Reshaping a Minibinder for a SnoaL-like Protein, One Substitution at a Time

A protein surface that is part greasy and part polar sets a binder two problems at once. The greasy patches want snug, water-excluding contact, while the charged and polar groups want partners that make up for the water they lose. The target here, a SnoaL-like domain-containing protein from Gammaproteobacteria, has such a surface, and the binder is a 67-residue minibinder. Structures and outcomes alike are computed, not measured: each effect comes from comparing a structure prediction model's scores for the interfaces.

Target sequence: MDIEFAKNFSEEWIAAWNCHDIEQIISHYAAELEFTSPLIVARYADPDGTIYSREKLREYFLIGLTNNPALVFKLKQLLLGVNSLTLYYQNARGGETAECFEFNQNNKVIRSVSCYSF
Starting binder sequence: MNIYEIFAKFSPETRARLTEEYNALSVYQQIEFQRLLDELVERAGGENLTPYDGEALRLIREVAASQ

The two are predicted to dock like this:
Amino acid sequence: MDIEFAKNFSEEWIAAWNCHDIEQIISHYAAELEFTSPLIVARYADPDGTIYSREKLREYFLIGLTNNPALVFKLKQLLLGVNSLTLYYQNARGGETAECFEFNQNNKVIRSVSCYSF
Amino acid sequence: MNIYEIFAKFSPETRARLTEEYNALSVYQQIEFQRLLDELVERAGGENLTPYDGEALRLIREVAASQ
């Protein structure tokens, strides 16, 4: 994983969320992807917990922003992997999230897995 | 239908309280509450939930008090 890209992605992604800028947030994602989160299970009563398109992901993120207008993330650590990275950050619930991202050749997210402190 | 759309079927005051308290729950607690709320919606018949304001608030507070 290119370190300069990873640093820029982490700063842009966190800033986009903290600005509540849905278009800037979703611009990081490929049109087809796999986004898995226990919040999807809770929000939709969907045990698969996975969204497969950017259009549905945009709707999901917008629900979160609309229903939590005070949402702010605080980045704690950036971890690098193979064509992947993990953002470890303080979430809007008083806990932590580890969010792993995998990228395609155009530097768009094609897979993401979110894990939450209990 | 997402859980915030279910909250909108309660009175405005209850909707606001459920949203605030739900957002403060851990992810595990949110999943547990979602299951309980679905059972309540099924019993109520699903359209107007204002008669169940008190029950919904009691349920989320019981979940929040659990581990």

On the target, Pro38, Leu39, Val41, Ala42 and Ile63 supply much of the greasy surface. Around them lie Arg43, Tyr44, Glu59, Asn67 and Arg93. The binder meets this site with a short loop at its start and three helices. Its Tyr4 packs against the target's Arg43, Ile63 and Asn67, its Val27 covers Pro38, Leu39 and Tyr116, and its Gln34 rests on Ala42 and Ala45. This starting design is the first baseline, and each mutant is compared with the best design so far.

The first mutant is V27L, in the binder's third helix. The V27L change hurts binding, by prediction. Val27 packs on the target's Pro38, Leu39 and Tyr116, and Leu27 touches the same three. Nearby binder residues even gain contacts, including a hydrogen bond from Gln30 to Arg93. The contacts don't explain the loss; perhaps the slightly larger side chain fits less neatly. The starting design remains the baseline.

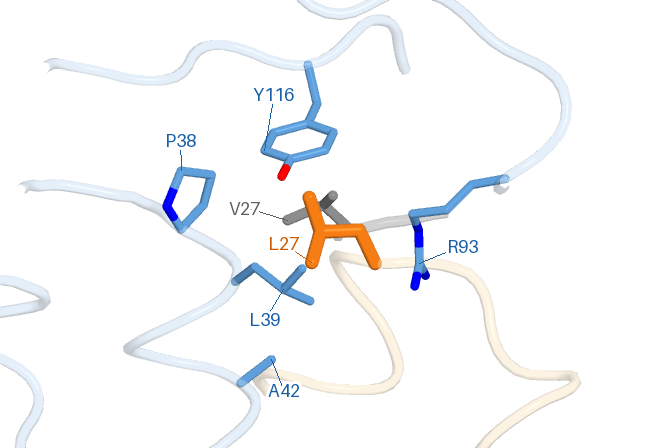
V27L, with the old side chain in gray, the new one in orange and the target's Pro38, Leu39, Ala42, Arg93 and Tyr116 in blue. These views use one predicted model apiece and draw its polar contacts as dashes; the text counts only contacts that most of the models share.

Next comes Y22G, in the second helix. The Y22G variant binds the target far worse, probably. Tyr22 only grazes the target's Ala42 and Arg43, yet with Gly22 the model no longer places the binder with confidence, so there are no new contacts to read. Losing the whole aromatic side chain may cost more than its light touch suggests. The baseline is unchanged.

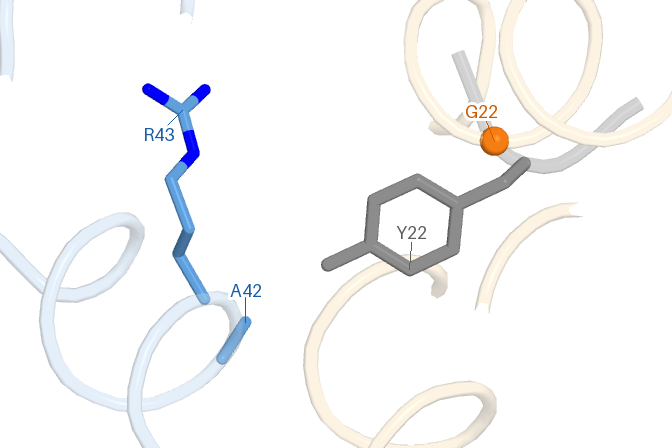
Y22G near the target's Ala42 and Arg43, with the variant laid onto the earlier design's pose.

I3E swaps a greasy residue for an acidic one at the start of the first helix. Our model estimated that I3E did not change binding to any real degree. Ile3 pairs with the target's Arg43 backbone to backbone; Glu3 packs on Arg43 instead. Elsewhere, Tyr4 loses its packing on Arg43 and Val27 its packing on Pro38, while Tyr28 gains contact with Ser117. Opposite charges at Glu3 and Arg43 may offset some of these losses. The baseline stays the starting design.

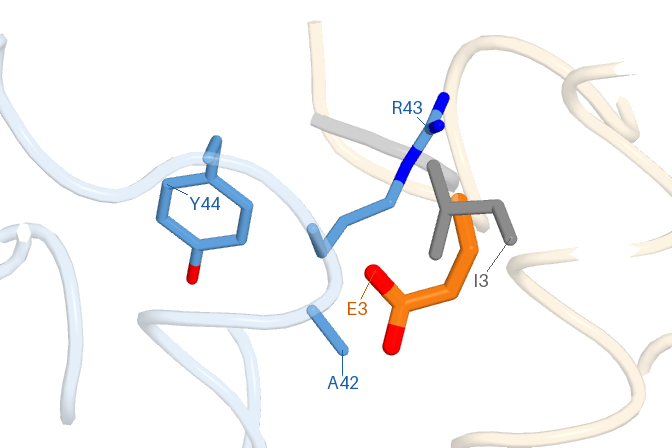
I3E beside the target's Ala42, Arg43 and Tyr44.

N2D changes the loop residue just before that helix, putting a negative charge where a neutral amide was. What N2D does to binding, the model predicts, is strengthen it. Asn2 packs on the target's Tyr44 and Ile63. Asp2 keeps both contacts, reaches Arg43 with a salt bridge and hydrogen-bonds to Tyr44. The likely reason is charge: an acid suits a neighboring arginine better than an amide does. N2D becomes the new baseline, and the mutants that follow carry it.

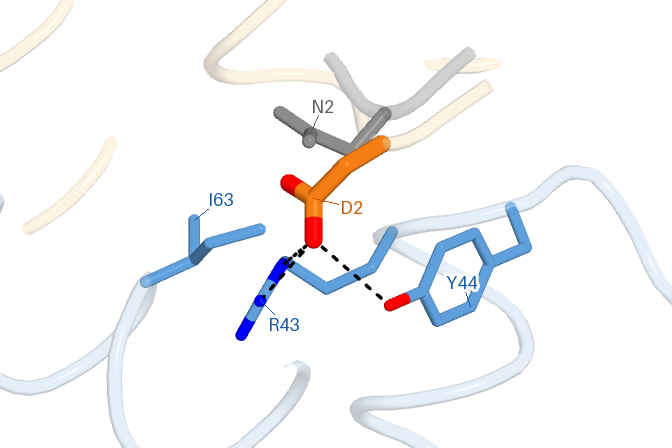
N2D beside the target's Arg43, Tyr44 and Ile63.

T19F places a large aromatic ring in the second helix. The T19F change hurts binding badly, by prediction. Thr19 hardly reaches the target's Asn67, whereas Phe19 packs on it. Meanwhile Asp2 loses its hydrogen bond to Tyr44, and Asn23 loses the one its side chain makes to the backbone of Asn67. The bulky ring may disturb its surroundings more than its own contact repays. N2D alone is still the baseline.

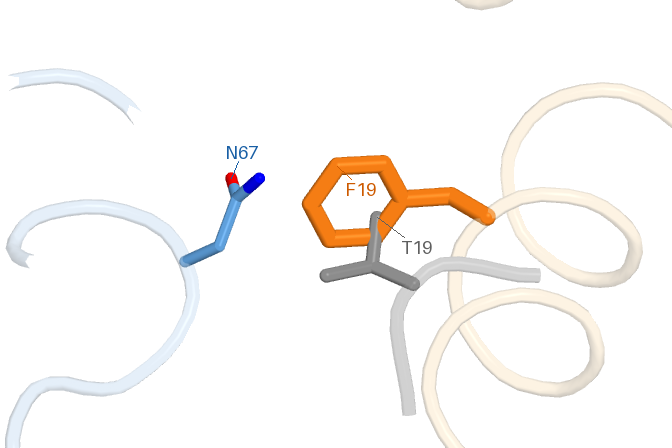
T19F beside the target's Asn67.

Y4L, in the first helix, trades an aromatic residue for a smaller greasy one. The Y4L variant binds the target far worse, probably. Tyr4 packs on the target's Arg43, Ile63 and Asn67, but with Leu4 the model finds no pose it trusts. Leucine is greasy enough for Ile63, so the missing ring is a plausible cause. Tyr4 is kept.

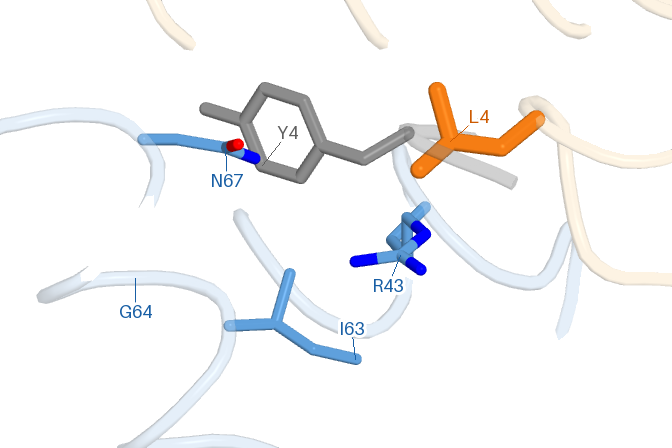
Y4L beside the target's Arg43, Ile63, Gly64 and Asn67.

D2W tests the loop position again, now with a large aromatic side chain. Our model estimated that D2W diminished binding by a wide margin. Asp2 holds a salt bridge with the target's Arg43, a hydrogen bond to Tyr44 and packing on Ile63. With Trp2 the predicted pose is no longer reliable. Tryptophan has no negative charge to answer Arg43, which probably matters here. Asp2 stays in the baseline.

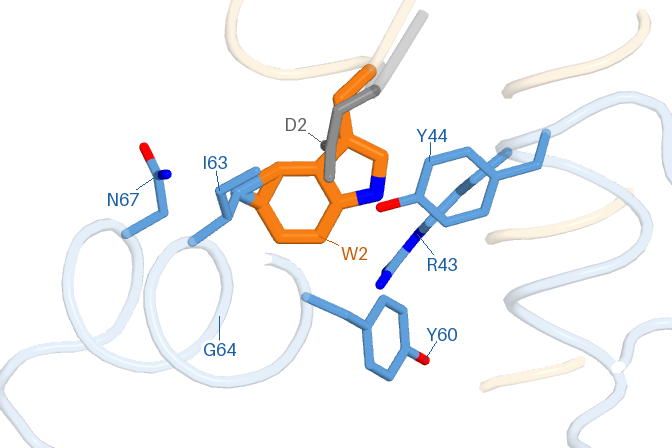
D2W beside the target's Arg43, Tyr44, Tyr60, Ile63, Gly64 and Asn67.

L25W lies in the loop between the second and third helices. What L25W does to binding is leave it about as is, by prediction. Leu25 hydrogen-bonds to the target's Arg93 through its own backbone, and Trp25 does the same. Since the side chain isn't part of that bond, it makes sense that exchanging it matters little. The baseline does not move.

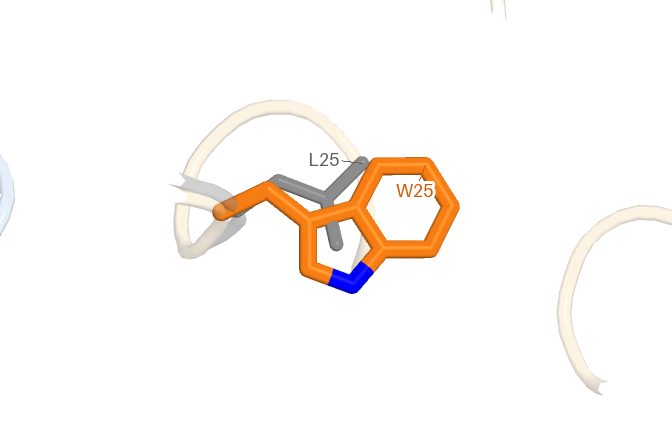
L25W in its loop, where no target residue is close enough to be drawn.

Y4N returns to the first helix with a small polar amide. The Y4N change hurts binding severely, by prediction. The packing of Tyr4 on the target's Arg43, Ile63 and Asn67 gives way to a pose the model cannot settle. Asparagine is too small and polar to cover Ile63 as a tyrosine ring can, a likely part of the loss. Tyr4 remains.

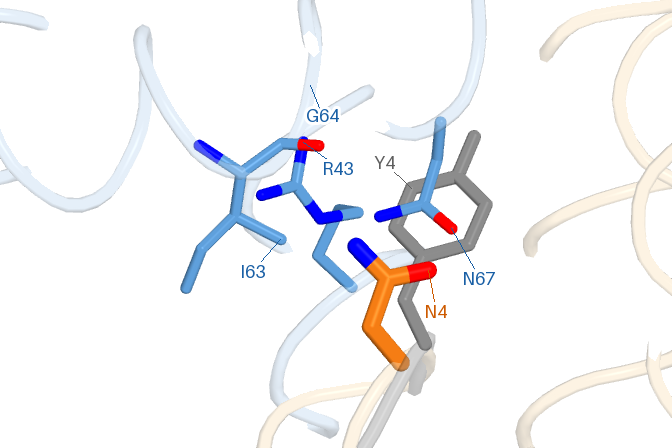
Y4N beside the target's Arg43, Ile63, Gly64 and Asn67, with the variant laid onto the earlier design's pose.

Y4T puts a small, branched side chain at the same place. The Y4T variant binds the target far worse, probably. Again the contacts with the target's Arg43, Ile63 and Asn67 have no dependable replacement. Threonine keeps a hydroxyl but loses the ring, which suggests that a hydroxyl alone is not enough. The baseline still carries Tyr4.

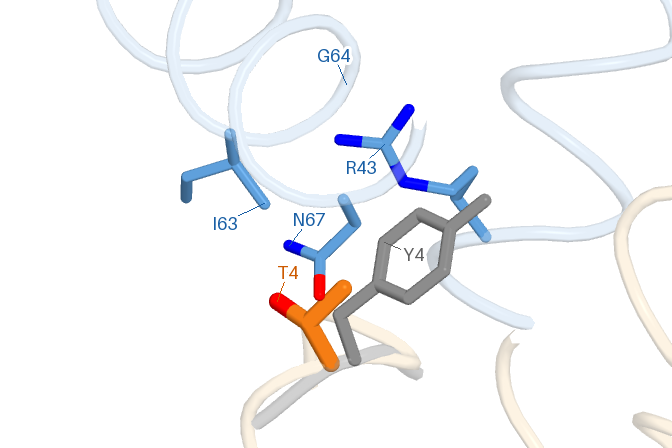
Y4T beside the target's Arg43, Ile63, Gly64 and Asn67, with the variant laid onto the earlier design's pose.

Q34L, in the third helix, replaces a polar side chain with a greasy one of similar length. Our model estimated that Q34L diminished binding sharply. Gln34 packs on the target's Ala42 and Ala45, and one might expect leucine to suit two alanines. Instead, the predicted pose loses its certainty. The spot may need a polar group, which leucine lacks. Gln34 stays for now.

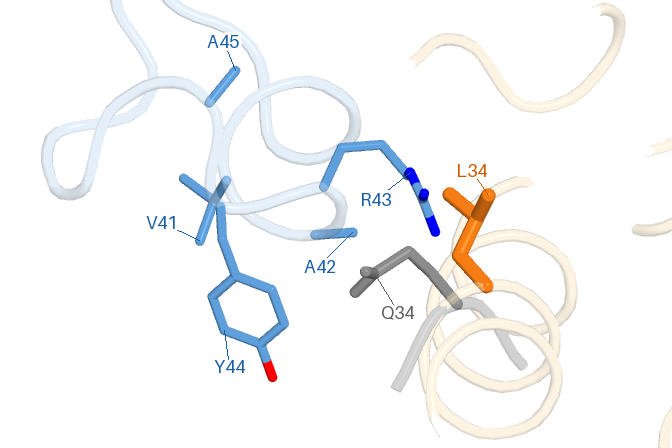
Q34L beside the target's Val41, Ala42, Arg43, Tyr44 and Ala45.

I3Y brings an aromatic ring to the start of the first helix. What I3Y does to binding, the model predicts, is weaken it greatly. In the baseline, Ile3 packs on the target's Arg43 and pairs with it backbone to backbone. Tyr3 leaves no pose to rely on. Tyrosine's bulk may crowd this close contact. Ile3 is retained.

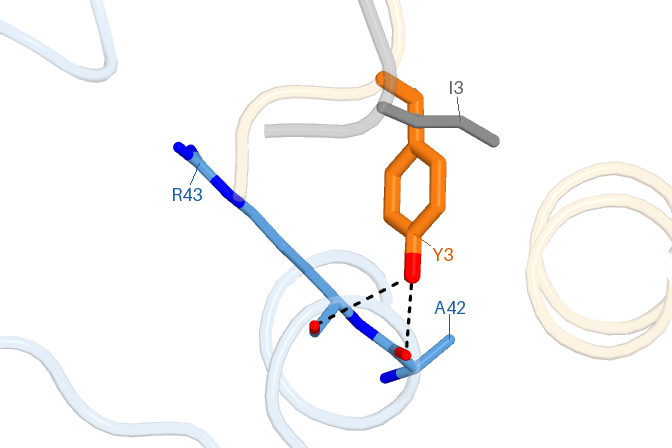
I3Y beside the target's Ala42 and Arg43.

Q34R puts a longer, positively charged side chain in the third helix. The Q34R change helps binding, by prediction. Gln34 only packs on the target's Ala42 and Ala45; Arg34 keeps those contacts, adds Tyr44, and its side chain hydrogen-bonds to the backbone of Ala42 and Arg43. In exchange, Asp2 loses its packing on Ile63, and Tyr22 its hydrogen bond to the backbone of Ala42. Arginine's length and hydrogen-bonding capacity plausibly explain the gain. The baseline now carries N2D + Q34R.

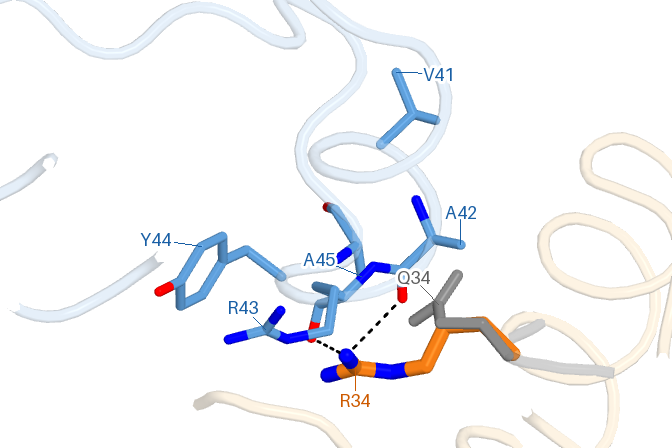
Q34R beside the target's Val41, Ala42, Arg43, Tyr44 and Ala45.

Y22D revisits the second helix with a small acidic side chain. The Y22D variant binds the target far worse, probably. Tyr22 lies lightly against the target's Ala42 and Arg43, while Asp22 hydrogen-bonds to Arg93 through its backbone. Tyr28 even gains packing on Pro38 and Tyr116, so the contacts don't account for the drop. As with Y22G, the lost ring is a possible cause. The baseline holds.

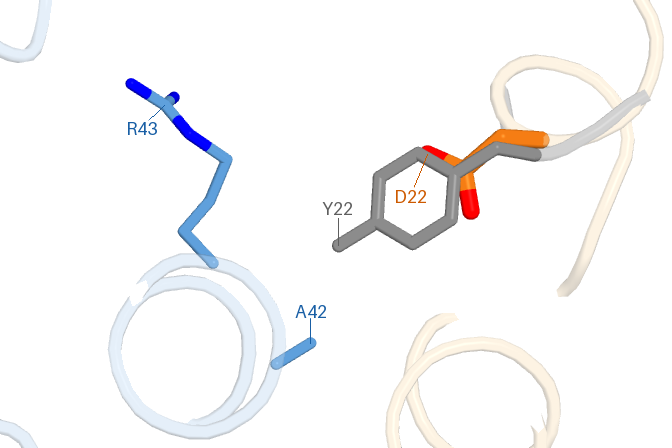
Y22D beside the target's Ala42 and Arg43.

T19Q sets a longer polar side chain in the second helix. Our model estimated that T19Q diminished binding. Thr19 packs on the target's Asn67; Gln19 does too, and its side chain adds a hydrogen bond to the backbone of Asn67. Elsewhere, Gln30 loses its hydrogen bond to Arg93. The local gain does not explain the result, though a longer side chain may fit poorly here, as the larger Phe19 may have. Thr19 stays.

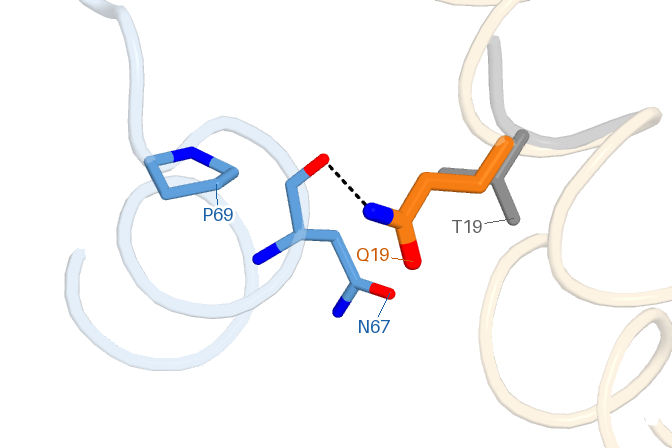
T19Q beside the target's Asn67 and Pro69.

Y4K puts a long, positively charged side chain in the first helix. What Y4K does to binding, the model predicts, is weaken it heavily. Tyr4 packs on the target's Arg43, Ile63 and Asn67, but Lys4 only brushes Arg43. Asp2 also loses its hydrogen bond to Tyr44, and Asn23 its bond to the backbone of Asn67. Lysine and Arg43 carry like charges, a plausible source of trouble. The baseline is not replaced.

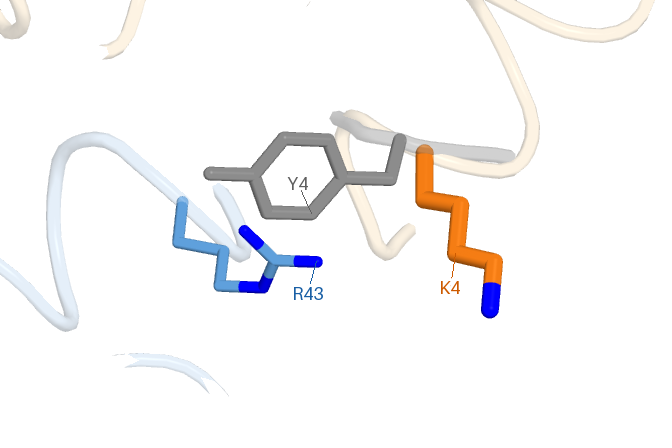
Y4K beside the target's Arg43, with the old binder laid onto the new pose.

The best design overall is therefore N2D + Q34R, which is predicted to bind far better than the starting design.

Final binder sequence: MDIYEIFAKFSPETRARLTEEYNALSVYQQIEFRRLLDELVERAGGENLTPYDGEALRLIREVAASQ

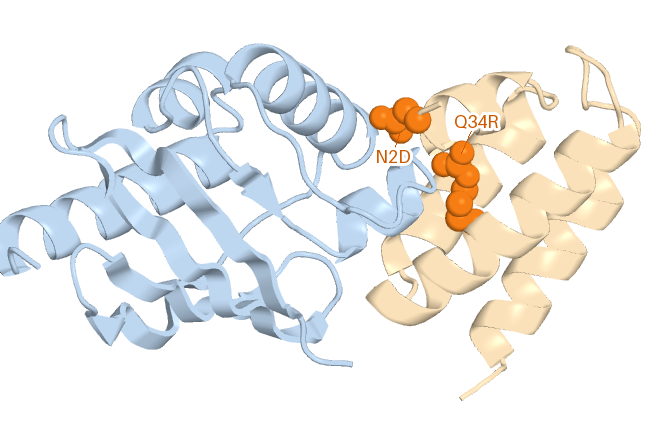
The whole final complex, with the target in pale blue, the binder in pale orange and the side chains that differ from the start as orange spheres.

What does this target want from a binder? The predictions favor an acid at position 2, where Asp2 answers the target's Arg43 and Tyr44; asparagine does less well and tryptophan much worse. At position 4 they favor tyrosine over leucine, asparagine, threonine and lysine, though no other aromatic residue was tried. At position 34 they favor a long side chain that can hydrogen-bond to the target's backbone around Ala42 and Arg43, and they count strongly against a purely greasy one.

Other positions call for restraint. Tyr22 touches the target only lightly, yet both glycine and aspartate are predicted to be costly there. Thr19 is better left small, since phenylalanine and glutamine both lose ground, and Val27 is preferred to leucine. Position 3 tolerates glutamate, at least in the starting design, but not tyrosine in the N2D background. Position 25 accepts tryptophan because its contact comes from the backbone. The broader lesson is to match charge and polarity at the target's Arg43 and the backbone beside it, keep the aromatic ring over Ile63, and be wary of added bulk, even when it brings a new contact.